Binding a tRNA methyltransferase with a nanobody

The target is tRNA1(Val) (adenine(37)-N6)-methyltransferase from Cytophagales.

Target sequence: MNPAPAPKRQKNTFFQFKQFRVEQERCALKVCTDACTLGAWAPVDNVATALDIGTGTGLLALMLAQRAPQARIDAVELEADAAAQARDNVRHSPWAERIQVHAESIQAFAARTSTRYDLIVSNPPFYQNSLRSPGTARRAALHGDTLPLATLAQLATDLLQPAGRLAVLLPPGEAVSVATLLREHGWFPVKRLYLHEREEAPCLRHLQLFCRDRRGVQEETLYVRTAAQHYTDAYRRLLRDFYLIF

Starting nanobody sequence: QVQLVESGGGLVQPGGSLRLSCAASGFTLSDYLMGWFRQDPGKEREFVAALGLSGDNTAYADSVKGRFTISRDNAKNTLYLQMNNPKPEDTAVYYCARGAKDSAVFSDDEIDYWGQGTQVTVSS

Modelled complex:
Amino acid sequence: MNPAPAPKRQKNTFFQFKQFRVEQERCALKVCTDACTLGAWAPVDNVATALDIGTGTGLLALMLAQRAPQARIDAVELEADAAAQARDNVRHSPWAERIQVHAESIQAFAARTSTRYDLIVSNPPFYQNSLRSPGTARRAALHGDTLPLATLAQLATDLLQPAGRLAVLLPPGEAVSVATLLREHGWFPVKRLYLHEREEAPCLRHLQLFCRDRRGVQEETLYVRTAAQHYTDAYRRLLRDFYLIF
Amino acid sequence: QVQLVESGGGLVQPGGSLRLSCAASGFTLSDYLMGWFRQDPGKEREFVAALGLSGDNTAYADSVKGRFTISRDNAKNTLYLQMNNPKPEDTAVYYCARGAKDSAVFSDDEIDYWGQGTQVTVSS
Repeated sequence: MNPAPAPKRQKNTFFQFKQFRVEQERCALKVCTDACTLGAWAPVDNVATALDIGTGTGLLALMLAQRAPQARIDAVELEADAAAQARDNVRHSPWAERIQVHAESIQAFAARTSTRYDLIVSNPPFYQNSLRSPGTARRAALHGDTLPLATLAQLATDLLQPAGRLAVLLPPGEAVSVATLLREHGWFPVKRLYLHEREEAPCLRHLQLFCRDRRGVQEETLYVRTAAQHYTDAYRRLLRDFYLIF
Repeated sequence: QVQLVESGGGLVQPGGSLRLSCAASGFTLSDYLMGWFRQDPGKEREFVAALGLSGDNTAYADSVKGRFTISRDNAKNTLYLQMNNPKPEDTAVYYCARGAKDSAVFSDDEIDYWGQGTQVTVSS
């Protein structure tokens, strides 16, 4: 008698939000808490044009389209299969006419576009190993697996309107590095959000908003859950228009 | 023992109406994210409607907005889907779904119980 087969390994096939659905091969079981936070947190006031760098499944572009009903959104994704998934998610959404997915490198897109943006958002990919060595970073750059942080600073200068804003989600170390590079290019932080899963957990991500005006930084901390494992009121308010449970 | 039992399916004429019920036992329905999905043979299961914990927080697939209404009766511990003006495209097996405790959205990992399904057929 053959032994029973091992349990099937889980693949996530979809995430259903209030107004749209995201299908993808793999995503964190927490519905990509950090990416959803960025999409809900980034400012959309007076945004007519937005750019999502490294769109993946199209999640950020879809969230922006929901929040900014007049905005036209360009979403750039280098990996062809991911870009195809983003196009499918956009096609099935209510906002297909306002979102364009571009399957190319951000450098190629920047070289050909004449559009300048009111808002750029990015949840750039980063290595699983957050303590990068020079060899690891060099190898990843040669394979095109990540967006170099210096490139992001230059892209902000090339692609933003003078009054435009950049919203970036990064781990704490990379967030400090990108803020230094952006400052050298004349982009200054004006808001910063420290994201934690719970009060006692380490800071998971920094969300930072940059613009040309130096106005000092408003800092916030956001906890997803309380010690009792309930969603915090702040998180519920932030994601109310997206999460089915809220 | 958690159970979800759908009823109320059947044949309906275009432009008519039908109400699906999902009787829940083994848990309090208003403590969980609840929803309706449907499936045509050979296709993936499709989201139809969801009801949040407050009962006022609803979401609908674009294809059913304005025609279908999700609701519940807490005294009967029963979820409903009112299907008004059904179209032939609404023909499917309809499933009641419960989200896992504190699930924010529906996903493969976040739906912990499905009903057995009830067939709805809209004549052409």

All structures and outcomes here come from computation, and none has been measured by experiment.

Q: Is the variant with L33W and D108N predicted to outperform the starting design at binding?

A: No, it underperforms. Originally, binder Leu33 in CDR1 rests against target Leu244, while binder Asp108 in CDR3 hydrogen-bonds to target Thr13 and lies against Thr13 and Phe14. The variant cannot be placed reliably, and neither substitution can be blamed alone.

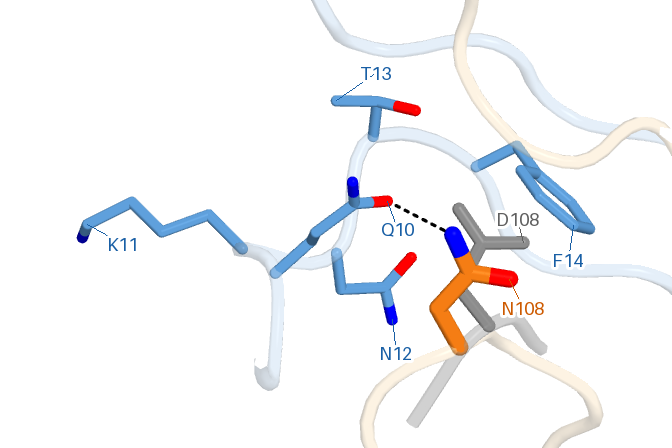
D108N near target Asn12, Thr13 and Phe14, with the old side chain gray, the new one orange and target residues blue. These views use one predicted model apiece and draw its polar contacts as dashes; the text counts only contacts that most of the models share.

Q: With S103W and D108Y, does the modelled binder become less sticky toward the target?

A: Yes, less sticky. Binder Ser103 in CDR3 only grazes target Ile245, and the variant's binding position is uncertain. Large rings may fit poorly here, or the hydrogen bonds of binder Asp108 may be missed.

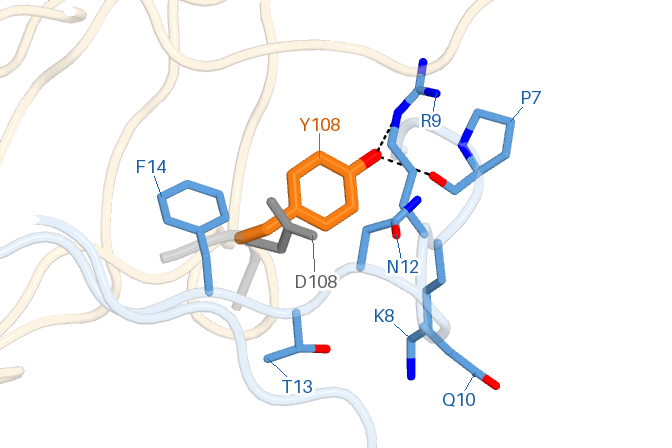
D108Y near target Gln10, Asn12, Thr13 and Phe14.

Q: Does I111Y favour predicted binding or disfavour it?

A: It disfavours it, so the starting design remains the current lead. Binder Ile111 in CDR3 just brushes target Phe14. The tyrosine variant yields no dependable complex, and so light a contact does little to explain the loss.

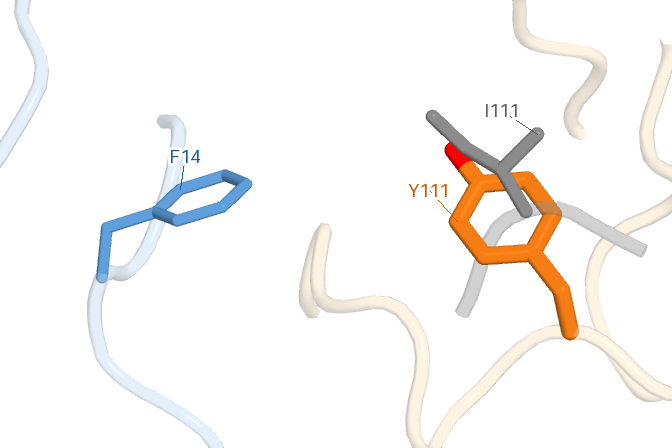
I111Y beside target Phe14.

Q: Would D108N, D109I and E110Y together be considered affinity-maturing in the predictions?

A: Yes, they mature predicted affinity, and this variant becomes the current lead. Binder Asn108 trades the aspartate's hydrogen bonds to target Thr13 for bonds to the backbone of Asn12 and Phe14. Binder Asp109 has no steady partner, whereas Ile109 lies against target Thr13 and Phe15. Binder Glu110 hardly reaches target Leu29, whereas Tyr110 meets target Phe15.

The nanobody also shifts: its Leu33, Phe47 and Ala59 gain contacts with target Ile245, Phe14 and Gln16, respectively, and its Asn57 loses a hydrogen bond to the backbone of target Phe246. Uncharged side chains probably suit this aromatic patch better than a run of acids, though no single substitution can take the credit.

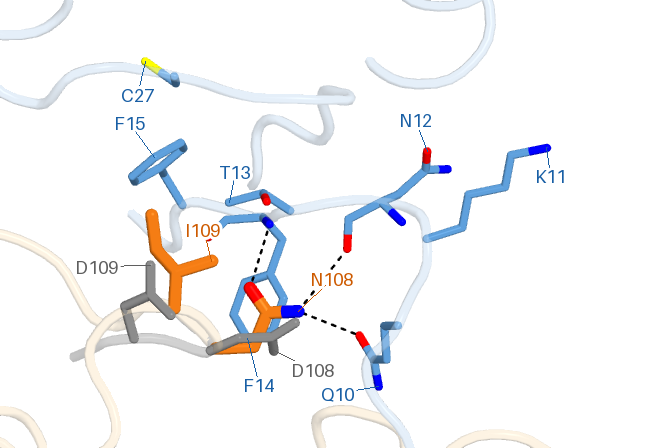
D108N and D109I near target Asn12, Thr13, Phe14 and Phe15.

Q: Which word fits the N108L variant's predicted binding, stronger or weaker?

A: Weaker, by a wide margin. The amide of binder Asn108 hydrogen-bonds to the target backbone at Asn12 and Phe14. A leucine side chain cannot do this, which may be why the variant finds no convincing fit.

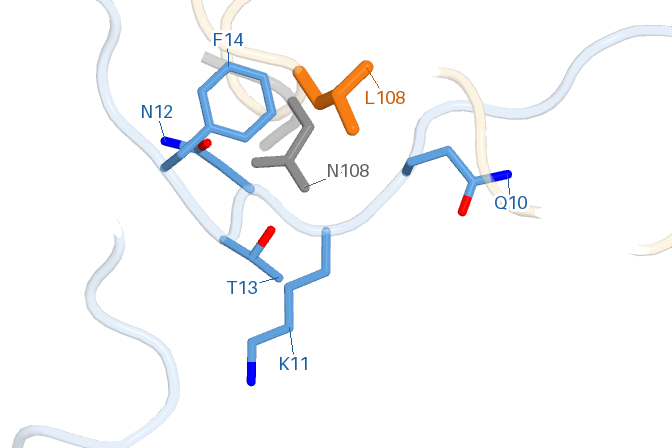
N108L near target Asn12, Thr13 and Phe14.

Q: Is the N57L variant expected to outperform the current lead at binding?

A: No, it underperforms badly. In the current lead, binder Asn57 in CDR2 sits against target Lys18; with leucine, the complex is uncertain. A polar amide is plausibly a better neighbour for the charged lysine than a hydrocarbon.

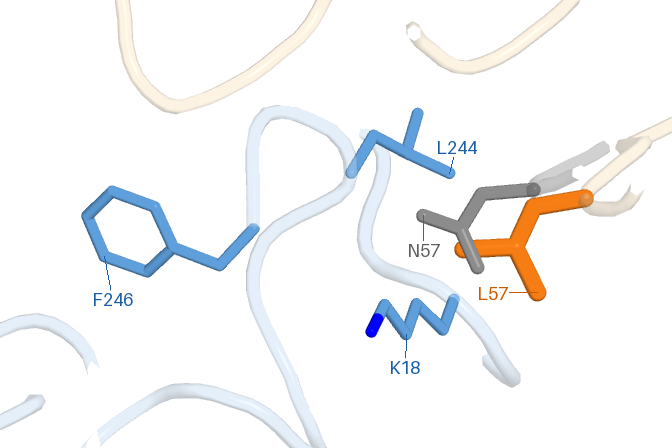
N57L near target Lys18, Leu244 and Phe246.

Q: With I109E, is the binder predicted to become less sticky?

A: Yes, much less sticky. Binder Ile109 touches target Thr13 and Phe15, but glutamate keeps only Thr13. Binder Ala104 also loses its backbone hydrogen bonds with target Leu244 and Ile245. This step isolates position 109 and suggests that the target's Phe15 ring prefers a nonpolar partner there.

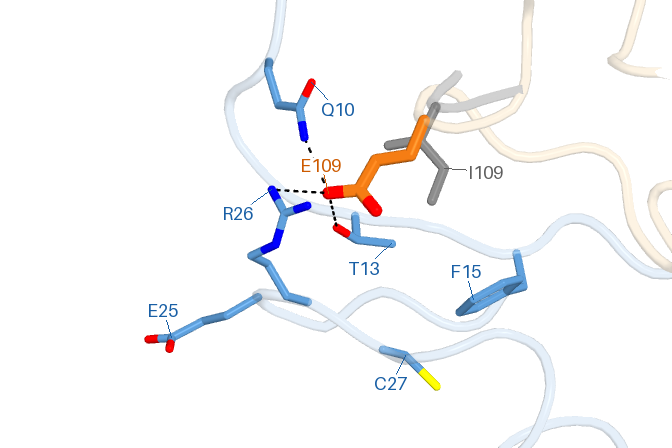
I109E near target Thr13, Phe15 and Glu25.

Q: Do L53F and F106E together favour computed binding or disfavour it?

A: They strongly disfavour it. Binder Leu53 in CDR2 leans on target Ile245, and binder Phe106 in CDR3 pairs backbone to backbone with target Gln16. The variant has no trustworthy placement. Crowding at 53 or a buried charge at 106 could be responsible.

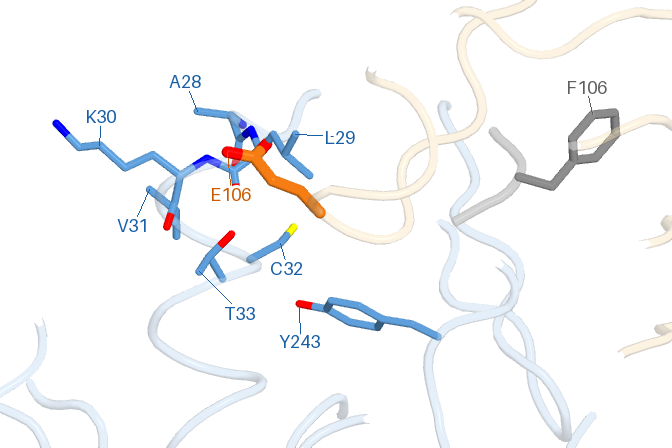
F106E, laid onto the earlier design's pose, near target Leu29, Lys30, Val31 and Tyr243.

Q: Would A100E count as an affinity-maturing substitution in the model?

A: Yes, modelled affinity rises, and the substitution is carried forward. Neither alanine nor glutamate at this CDR3 position touches the target steadily. Elsewhere, binder Phe106 gains contact with target Phe14, and binder Tyr110 gains a hydrogen bond to the backbone of target Val31. The benefit may come indirectly, through the shape of the loop.

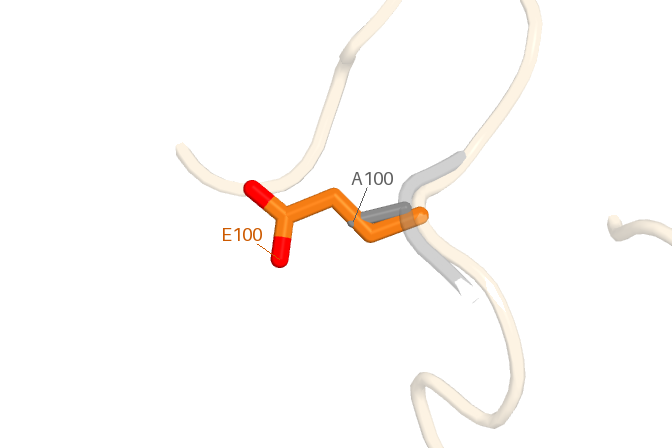
A100E, with no target residue close enough to be drawn.

Q: Is the G99A variant's predicted binding stronger or weaker?

A: Stronger, and G99A joins the current lead. This CDR3 position has no lasting target contact before or after, but binder Val105 gains one with target Tyr243. Alanine is less flexible than glycine and may steady the base of the loop.

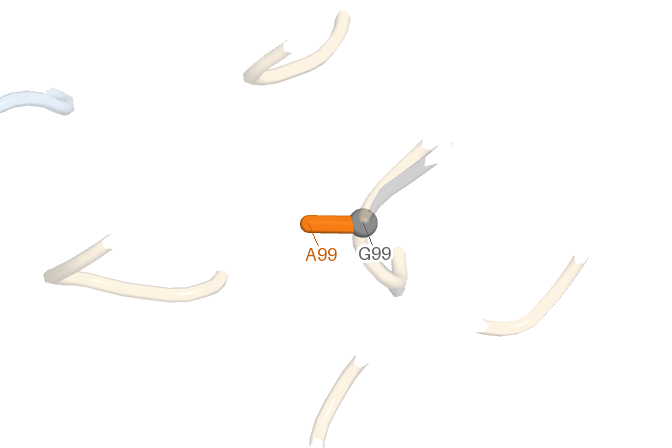
G99A, with no target residue near enough to show.

Q: Does the N108V variant outperform the current lead in computed binding?

A: No, it falls far short. Binder Val108 lacks the asparagine's hydrogen bonds and only skims target Gln10 and Phe14. Binder Ala59 gains contact with target Leu244, but binder Phe47 and Phe106 part from target Arg21 and Phe14, respectively, and binder Leu53 loses its backbone bond to target Leu244. As with leucine, a nonpolar side chain seems unable to replace the amide.

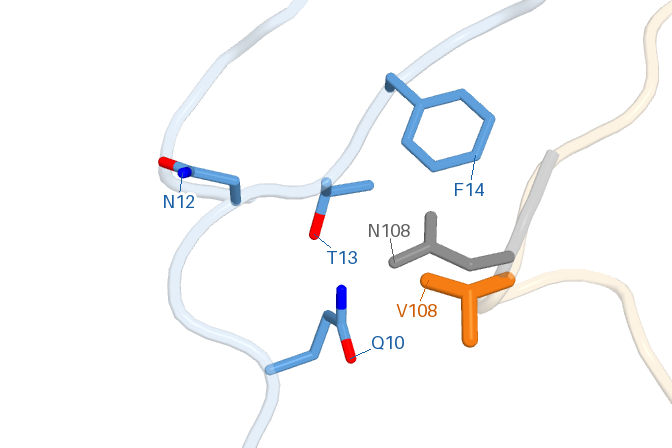
N108V near target Gln10, Asn12 and Phe14.

Q: With G52L, D102S and V105Q, does the modelled binder become less sticky?

A: Yes, far less sticky, and no clear binding arrangement emerges. In the current lead, binder Gly52 in CDR2 grazes target Leu244. In CDR3, the backbone of Asp102 hydrogen-bonds to target Tyr231, and Val105 nestles among target Phe15, Gln16, Phe17 and Tyr243. Polar glutamine may suit that largely aromatic pocket poorly, but the effects cannot be separated.

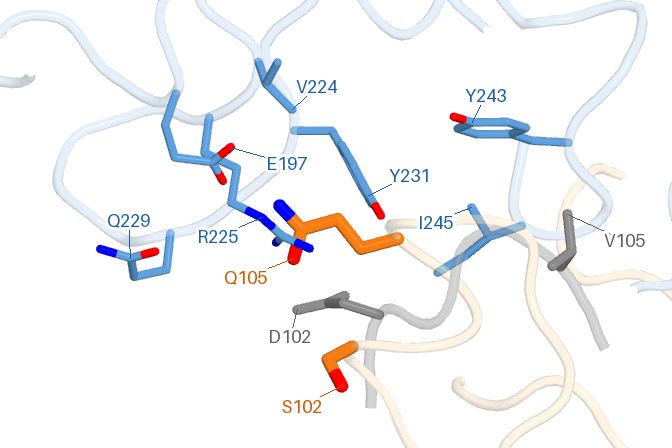
V105Q and D102S, laid onto the earlier design's pose, near target Arg225, Tyr231 and Tyr243.

Q: Does D102L favour predicted binding or disfavour it?

A: It disfavours it heavily, leaving the nanobody's position unresolved. Binder Asp102 bonds to target Tyr231 through its backbone, which leucine also has, so that contact does not explain the result. The aspartate may help shape the loop or complement nearby target Arg225.

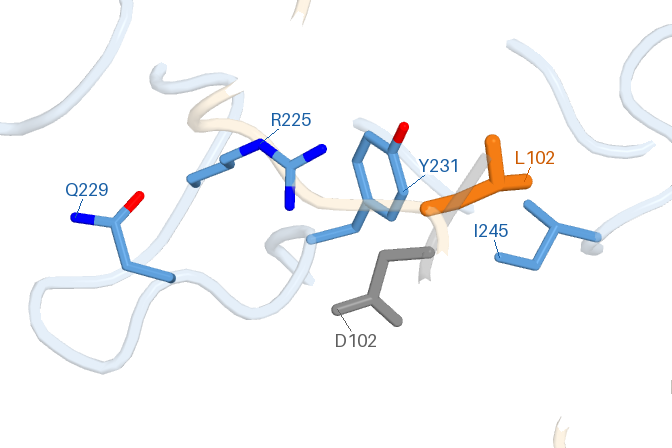
D102L, laid onto the earlier design's pose, near target Arg225, Tyr231 and Ile245.

Q: Would A104P with Y113T be expected to mature affinity?

A: Yes, predicted affinity improves, and both CDR3 substitutions are kept. Like the alanine, binder Pro104 rests on target Tyr243 and makes backbone hydrogen bonds with Leu244 and Ile245. Binder position 113 has no steady target contact either way. Proline may stiffen the loop in a useful shape, but the contacts do not reveal which substitution helps.

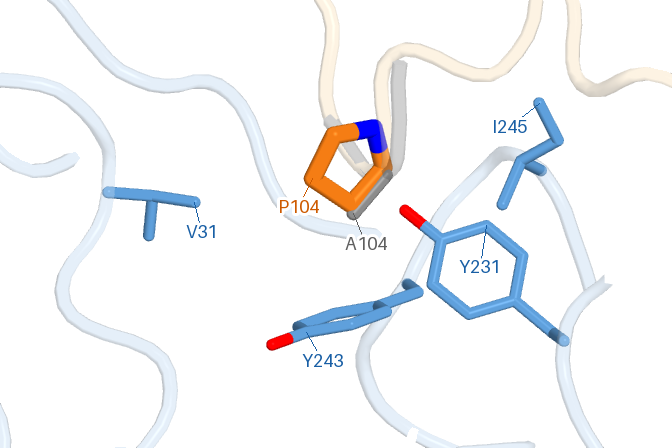
A104P near target Tyr231, Tyr243 and Ile245.

Q: Which describes the S107I variant's computed binding, stronger or weaker?

A: Much weaker. Binder Ser107 in CDR3 hydrogen-bonds to the backbone of target Phe14 and touches Phe15. Isoleucine keeps Phe15 and adds target Leu29, but gives up the bond. Binder Asn57, Ala59 and Tyr110 gain contacts, while binder Leu53, Phe106 and Ile109 lose some. The small hydroxyl side chain appears to be worth more than extra nonpolar surface.

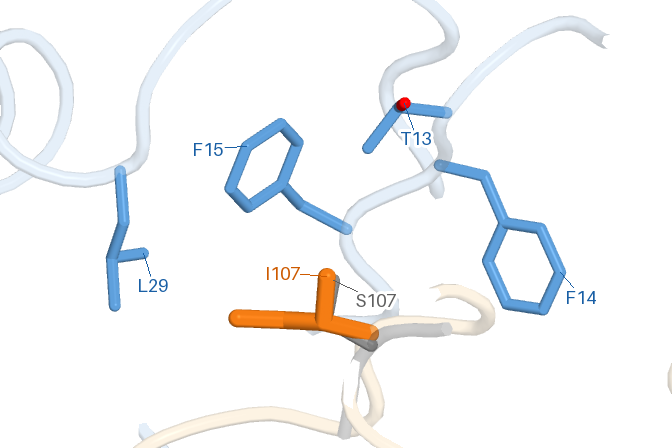
S107I near target Phe14, Phe15 and Leu29.

Q: Is the variant with G52A, P104S and F106T predicted to outperform the current lead at binding?

A: No, it underperforms greatly and cannot be positioned with confidence. In the current lead, binder Gly52 brushes target Leu244, while binder Pro104 and Phe106 lie against target Tyr243 and Phe14, respectively, and bond to the target backbone. Small polar replacements may sacrifice that packing, although added bulk at 52 could also contribute.

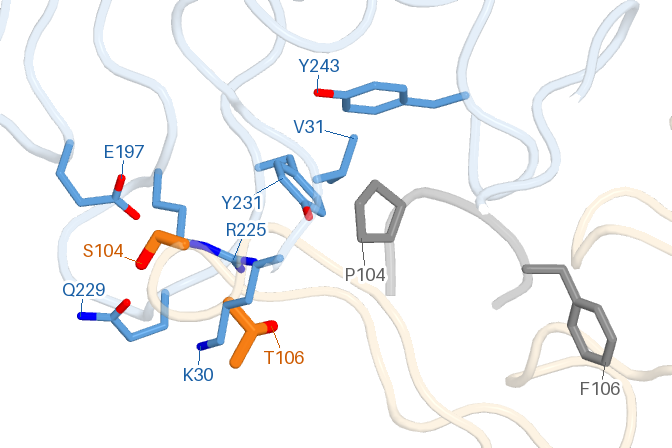
P104S and F106T, laid onto the earlier design's pose, near target Val31, Tyr231 and Tyr243.

Q: With L33V, is the binder expected to become less sticky?

A: Yes, much less sticky. Binder Val33 still touches target Leu244 and Ile245, as leucine does, and binder Glu44 gains a hydrogen bond to target Asn12. However, binder Leu53 loses its backbone bond with target Leu244, and binder Phe106 and Tyr110 separate from target Phe14 and Lys30, respectively. The shorter side chain may alter how the nanobody sits.

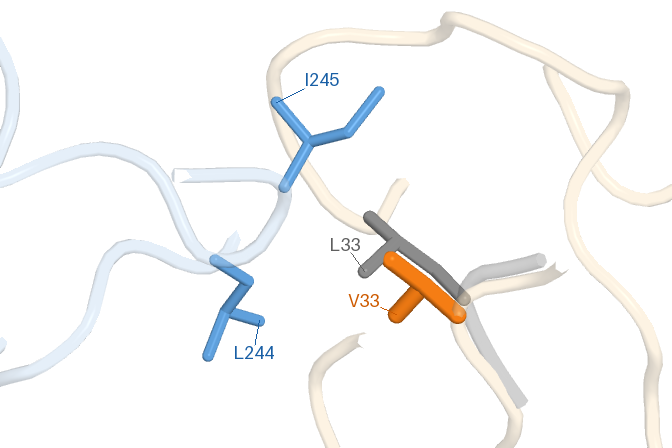
L33V beside target Leu244 and Ile245.

The best design overall carries G99A, A100E, A104P, D108N, D109I, E110Y and Y113T, all in CDR3. It is predicted to bind far better than the starting design, and its interface is modelled with confidence.

Final sequence: QVQLVESGGGLVQPGGSLRLSCAASGFTLSDYLMGWFRQDPGKEREFVAALGLSGDNTAYADSVKGRFTISRDNAKNTLYLQMNNPKPEDTAVYYCARAEKDSPVFSNIYIDTWGQGTQVTVSS

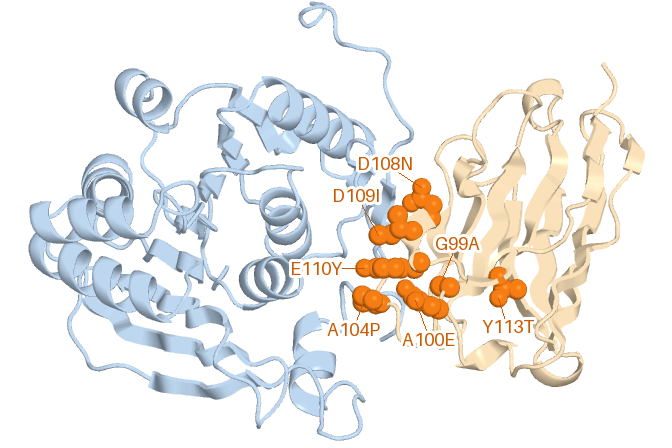
The whole final complex, with the target pale blue, the binder pale orange and the side chains that differ from the start as orange spheres.

The predictions favour a binder whose CDR3 bridges the target's Asn12 to Phe17 stretch and its Tyr243 to Ile245 loop. On the binder, nonpolar or aromatic side chains at Pro104, Val105, Phe106, Ile109 and Tyr110 meet the target's rings, while compact polar ones at Ser107 and Asn108 accompany hydrogen bonds to its backbone. Binder Leu33 and Leu53 cover target Leu244 and Ile245, polar binder Asn57 meets target Lys18, and framework Phe37 and Phe47 rest on target Phe14. Binder Asp102 is worth keeping, and Ala99 and Glu100 seem to help indirectly.

The predictions argue against the nonpolar replacements tried at binder positions 57, 102, 107 and 108, an acid at 109, valine at 33 and tyrosine at 111. Polar replacements at 104 to 106 and larger residues at 52 also look risky, though they appear only in combination with other substitutions.